Mutating a minibinder against an AlpA family transcriptional regulator

The target is an AlpA family transcriptional regulator from Comamonadaceae, possibly a single domain of it.

Target sequence: MQLHPTARQFDALPDEGLIRLAQLVASPKNPAAPVPISASSLWRMVKAGTFPAPLKLGAKTTCWRVADVRRWLAQQEVA

Starting binder sequence: SRAQLLLEIRVLDELLAILDQMPPDPEPPDEPSESDEDFFYDTFYSYMAAGLTTPAAIRALARKIRGNMEKRVALRLARRARADTERDAQ

Backbone model:
Amino acid sequence: MQLHPTARQFDALPDEGLIRLAQLVASPKNPAAPVPISASSLWRMVKAGTFPAPLKLGAKTTCWRVADVRRWLAQQEVA
Amino acid sequence: SRAQLLLEIRVLDELLAILDQMPPDPEPPDEPSESDEDFFYDTFYSYMAAGLTTPAAIRALARKIRGNMEKRVALRLARRARADTERDAQ
């Protein structure tokens, strides 16, 4: 089935989906990334337990559940 | 904390020195793959979280990284992490 004509970045992903580091943190290739911090900061938080733990798919593929990222983002709201 | 970020910079500087002295590869890749990025960040930050920051631990870290990616790629990722961390510390 063909997807609808315009897919939006993170907001369009299903909760059951997976996202990799390059799509998660802001970069020149992904300026609209959902988490506005450096890759170093994100991994620091993963190891400290303040960002969701990743999933390993095979030996060298690391990803995150979209639902887990959305839950974390909701916890960061101030307004 | 700032003290932790400064420690990361010190460890990255030592890691860079060790990597730089390792033999080069004949045909280095153009860019780090996503798998190279995943491995570098997971491994480096696992060592940091475990407090493995002695010169011997950093040599072991360098060997582990080089066993999984080319010299030029390892150097590029370590330099990127250092730049990010220096910016984060400001």
């Amino acid at each position: 089935m063909q997807l609808h004509p315009t897919a939006r970045q993170f907001d369009a992903l299903p909760d059951e989906g997976l996202i990799r580091l390059a799509q998660l943190v802001a970069s020149p290739k992904n300026p609209a990334a959902p988490v506005p911090i450096s890759a170093s900061s994100l991994w620091r938080m993963v190891k400290a337990g303040t960002f969701p733990a990743p999933l390993k798919l095979g030996a060298k593929t690391t990803c995150w559940r979209v639902a887990d990222v959305r839950r974390w983002l909701a916890q960061q709201e101030v307004a | 904390s700032r003290a932790q970020l400064l420690l990361e910079i010190r460890v990255l500087d030592e890691l860079l020195a060790i990597l730089d002295q390792m033999p080069p590869d004949p045909e280095p890749p153009d860019e780090p793959s996503e798998s190279d990025e995943d491995f570098f960040y997971d491994t480096f930050y696992s060592y940091m979280a475990a407090g493995l920051t002695t010169p011997a631990a950093i040599r072991a870290l360098a060997r582990k990284i080089r066993g999984n990616m080319e010299k030029r790629v390892a150097l590029r990722l370590a330099r990127r992490a250092r730049a990010d961390t220096e910016r984060d510390a400001q």

All structures and effects described here are computed, and none is measured by experiment.

1. The variant with aspartate in place of the binder's Ser35, leucine in place of Glu37 and serine in place of Ala50 is predicted to bind more strongly than the starting design. On helix 2, Asp35 trades a hydrogen bond with the backbone of the target's Lys60 for a salt bridge with Arg20. Leu37, like the glutamate, only grazes the target's Leu21, and position 50 makes no lasting contact. The mutations cannot be credited separately, and all three carry forward in what becomes the current lead.

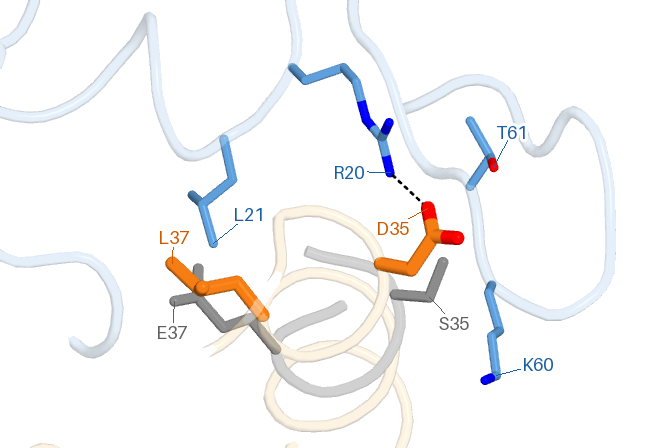
Asp35 and Leu37 near the target's Arg20, Leu21 and Lys60, with old side chains gray, new ones orange and target residues blue. The close-ups each come from a single predicted structure, whose polar contacts are dashed; the discussion ignores those that don't recur across predictions.

2. With valine in place of Glu8, tryptophan in place of Tyr45 and lysine in place of Asp88, the binder is predicted to fall far short of the current lead. No reliable binding arrangement emerges. In the lead, Glu8 and Asp88 form salt bridges with the target's Arg44, while Tyr45 lies against Ser40, Trp43, Arg44 and Lys47. Removing both acids and adding a positive charge plausibly disfavors Arg44, though the bulkier ring may also contribute.

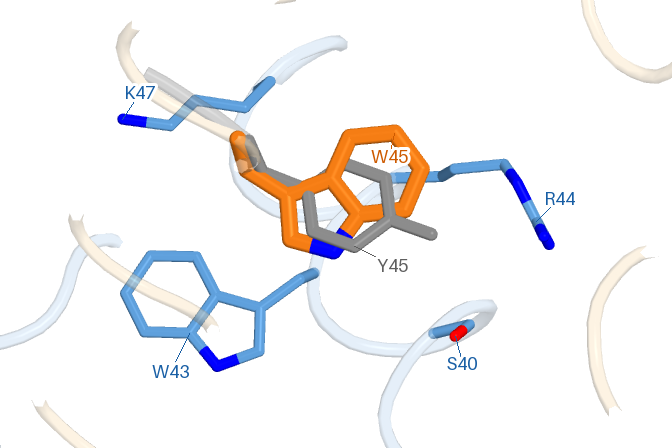
Tryptophan in place of Tyr45, overlaid on the lead's pose beside the target's Ser40, Trp43, Arg44 and Lys47.

3. The next variant has phenylalanine in place of Leu5, tyrosine in place of Phe39 and leucine in place of Ala81, and its predicted binding is much weaker. Phe5 still rests on the target's Arg44, and Leu81 now presses on Ser40, but Tyr39 keeps little of the contact with Lys60. The binder's Tyr45 shifts its hydrogen bond from Ser40 to Arg44, Asp84 leaves Ser38, and Asp88 loses its bond to Ser41. The larger side chains may together disturb the fit around these target serines.

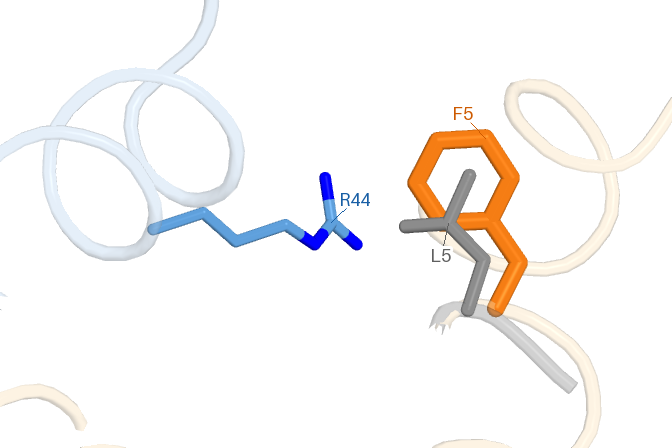
Phenylalanine in place of Leu5, next to the target's Arg44.

4. Given tyrosine in place of Leu37, the binder appears in the model to underperform the current lead. The leucine only brushes the target's Leu21, whereas the ring settles against both Leu21 and Ala22. The contacts do not explain the decline, but they show that touching more of the target need not help.

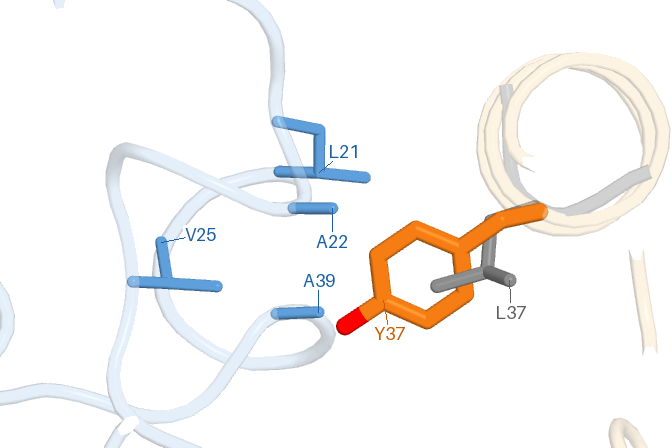
Tyrosine in place of Leu37, with the target's Leu21, Ala22, Val25 and Ala39.

5. With proline in place of both Asp38 and Ser46, and tyrosine in place of Phe39, predicted affinity drops sharply. The model finds no dependable placement on the target. In the lead, Asp38 pairs with the target's Arg20 and hydrogen-bonds to the backbone of Thr62, Phe39 leans on Lys60, and Ser46 bonds to Lys47. Proline cannot donate the backbone hydrogen bond a helix needs, so helix 2 may be distorted as well as stripped of polar groups.

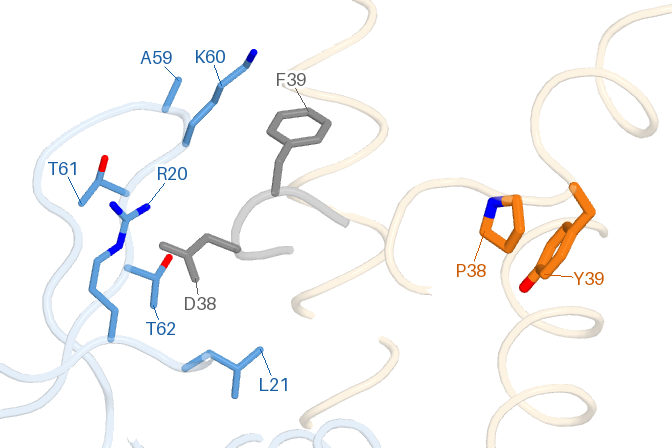
Proline in place of Asp38 and tyrosine in place of Phe39, overlaid on the lead's pose near the target's Arg20, Lys60 and Thr62.

6. The variant with alanine in place of Glu8 and threonine in place of Tyr41 is expected to bind far less strongly. Its position on the target is uncertain. Alanine cannot keep the salt bridge with the target's Arg44, and threonine is probably too short to cover the nonpolar patch of Leu21, Ala39 and Trp43 where the tyrosine sits. Either loss could be responsible.

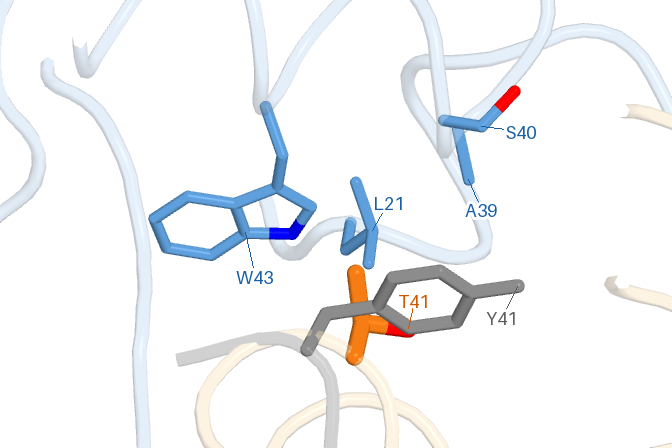
Threonine in place of Tyr41, with the target's Leu21, Ala39, Ser40 and Trp43.

7. Carrying alanine in place of Val73, the binder is predicted to outperform the current lead. Neither side chain at this helix 4 position stays in touch with the target, so direct contacts offer no explanation. Alanine suits helices better than the branched valine does, which might steady the binder's own fold. This variant becomes the current lead.

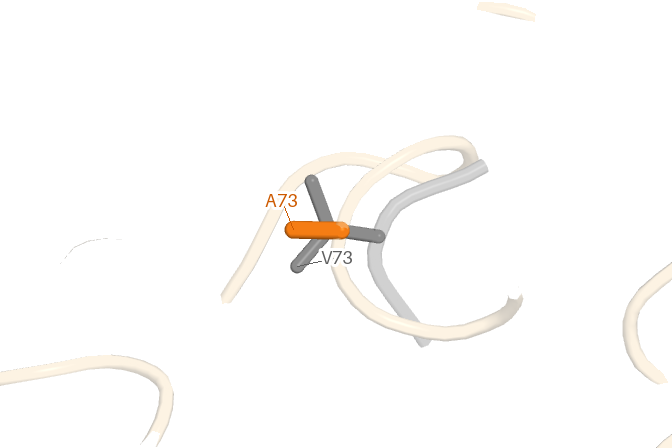
Alanine in place of Val73, with no target residue close enough to draw.

8. For asparagine in place of Tyr41, threonine in place of Ser46 and valine in place of Asn68, the prediction is much poorer binding. No trustworthy complex is obtained. In the lead, Tyr41 spans the target's Leu21, Ala39, Ser40 and Trp43, Ser46 bonds to Lys47, and Asn68 on helix 3 contacts Lys60. As in variant 6, a small polar residue replaces the ring, which suggests that position 41 needs bulk, although neither variant isolates it.

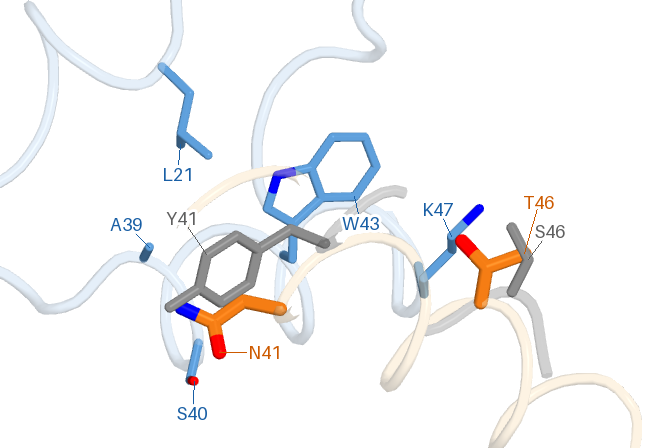
Asparagine in place of Tyr41 and threonine in place of Ser46, overlaid on the lead's pose near the target's Leu21, Trp43 and Lys47.

9. With alanine in place of Glu31, glutamate in place of Asp35 and asparagine in place of Asp38, the modelled binder appears to trail the current lead by a wide margin. The loop residue Glu31 has only a faint contact with the target's Lys29 to lose. Positions 35 and 38, however, both give up salt bridges with Arg20, and Asn38 also loses the bond to the Thr62 backbone. The binder's Glu34 lets go of Ala22 and Gln23. Weaker charge pairing around the target's Arg20 is a likely cause.

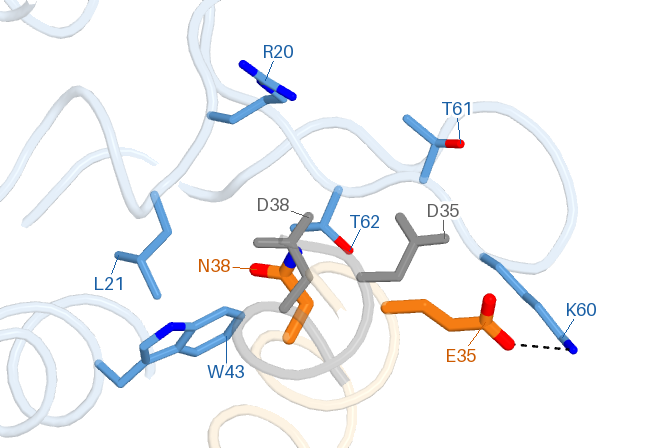
Asparagine in place of Asp38 and glutamate in place of Asp35, near the target's Arg20, Lys60 and Thr62.

10. Under phenylalanine in place of Tyr45 and asparagine in place of Asp84, computed affinity moves downward. Phe45 covers the same target residues as the tyrosine but lacks the hydroxyl, and the hydrogen bonds to Ser40 and Arg44 disappear. Asn84 still touches the target's Ser38, now without a charge. The missing hydroxyl, the missing charge or both may account for the decline.

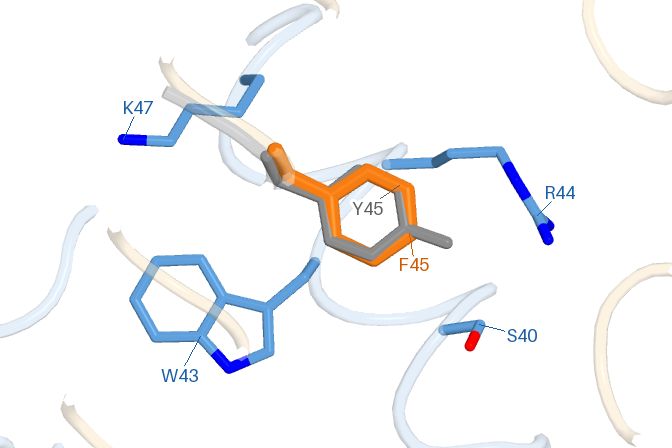
Phenylalanine in place of Tyr45, with the target's Ser40, Trp43, Arg44 and Lys47.

11. The variant with glutamine in place of Glu8 is predicted to bind less strongly. On helix 1, the glutamate lies against the target's Arg44 and forms a salt bridge, whereas glutamine keeps only a hydrogen bond. The two side chains are nearly the same size, so this single mutation points to the value of the negative charge. That reading also fits variants 2 and 6.

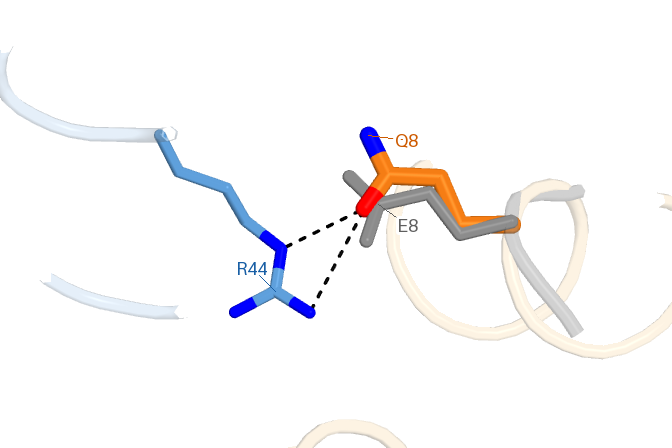
Glutamine in place of Glu8, beside the target's Arg44.

12. With glycine in place of Ala57 and serine in place of Glu70, the binder is expected to surpass the current lead. Position 57 lies in helix 3 and position 70 in a loop, and neither holds a contact with the target before or after. The binder's Leu37 gains contact with the target's Leu21, hinting at a small adjustment in fit, but the cause remains unclear. Both mutations are kept in the new lead.

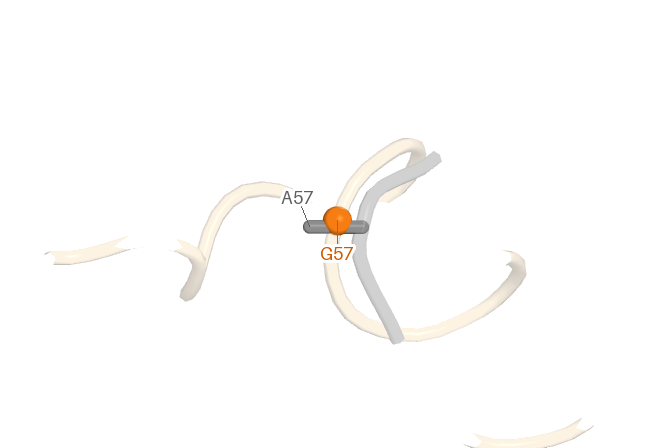
Glycine in place of Ala57, with no target residue near enough to show.

13. Serine in place of Asp35 restores the starting residue, and predicted binding is about the same as the current lead's. The salt bridge with the target's Arg20 goes, and the serine only skims Arg20 and Lys60. The bridge thus seems dispensable, perhaps because the binder's Glu34 and Asp38 already pair with that arginine. This cautions against crediting Asp35 for the gain in variant 1. The lead keeps its aspartate.

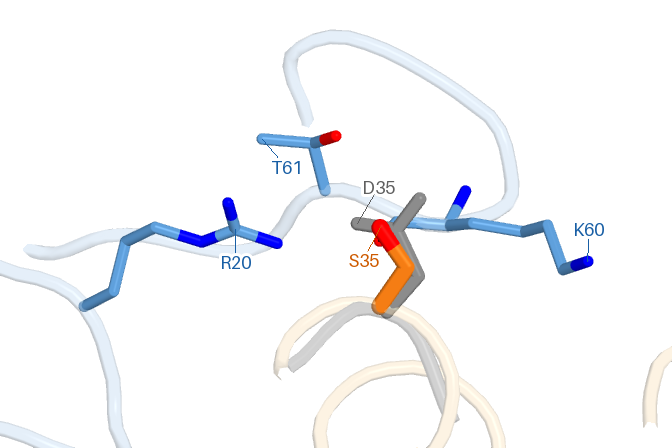
Serine in place of Asp35, near the target's Arg20, Lys60 and Thr61.

14. With aspartate in place of Glu34, serine in place of Asp35 and glutamate in place of Asp38, the modelled binder appears to match the current lead. Asp34 touches the target's Arg20 without a salt bridge, and Ser35 hydrogen-bonds to Arg20 and the Lys60 backbone. Glu38 preserves the links to Arg20 and Thr62 and also reaches Leu21, while the binder's Ala49 and Asn68 lose their contacts. Set beside variant 9, this suggests that an acid at position 38 matters more than its length. The lead is unchanged.

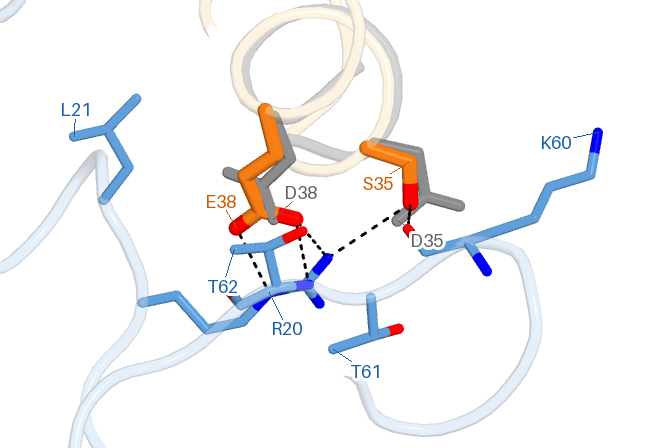
Glutamate in place of Asp38 and serine in place of Asp35, with the target's Arg20, Leu21, Lys60 and Thr62.

15. Under tyrosine in place of Asp42, computed affinity stays roughly level. The aspartate touches the target's Trp43 and forms a salt bridge with Lys56, while the tyrosine lies against both residues. Added nonpolar contact may make up for the lost charge pair. The mutation is not carried forward.

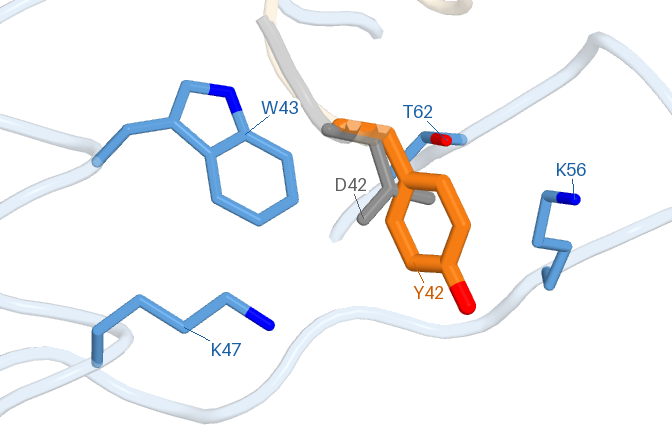
Tyrosine in place of Asp42, near the target's Trp43, Lys47 and Lys56.

16. The variant with leucine in place of Asp84 is predicted to bind less strongly. On helix 4, the leucine keeps contact with the target's Ser38 and extends to Ser40. The binder's Tyr45 loses its hydrogen bond to Ser40, and new polar contacts from Asp35 and Asp36 to the target's Thr61 and Lys60 evidently do not compensate. A greasy side chain may suit these serines poorly, or the charge may matter, as it is also absent in variant 10.

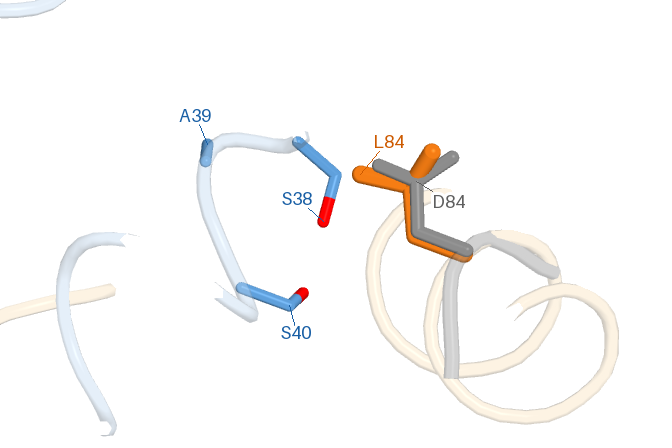
Leucine in place of Asp84, with the target's Ser38, Ala39 and Ser40.

The best design overall is variant 12, which is predicted to bind far better than the start. It carries Asp35, Leu37, Ser50, Gly57, Ser70 and Ala73, and its interface is modelled with confidence.

Final binder sequence: SRAQLLLEIRVLDELLAILDQMPPDPEPPDEPSEDDLDFFYDTFYSYMASGLTTPAGIRALARKIRGNMSKRAALRLARRARADTERDAQ

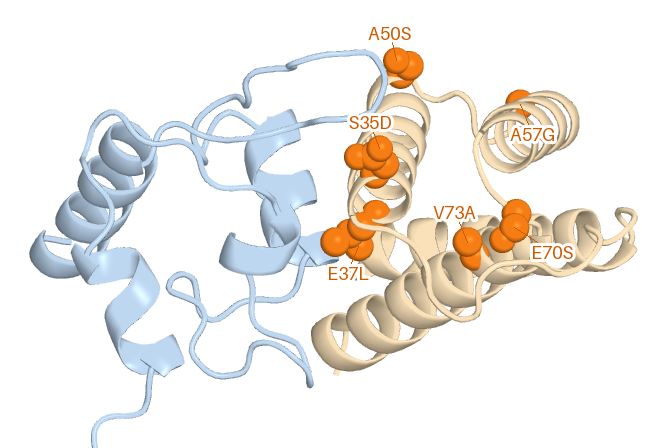
The final complex, with the target pale blue, the binder pale orange and side chains that differ from the start as orange spheres.

Against this target, the predictions favor acids facing its arginines and aromatic rings on the surface around its Trp43. The binder's Glu8 and Asp88 pair with Arg44, and an acid at position 38 links Arg20 to the Thr62 backbone, with Glu34 alongside. Tyr41 covers the target's Leu21, Ala39 and Trp43, while Tyr45 supplies both a ring and a hydroxyl for Ser40. Aspartate is preferred at position 84, beside the target's Ser38. Of these preferences, only Glu8 and Asp84 rest on single mutations.

Binder position 35 accepts serine or aspartate, position 42 accepts aspartate or tyrosine, and smaller residues away from the interface can help for reasons the contacts leave open. The predictions disfavor neutralizing the acids at positions 8, 38 and 84, shrinking Tyr41, putting proline into helix 2, and adding bulk at position 37 or beside the target's serines.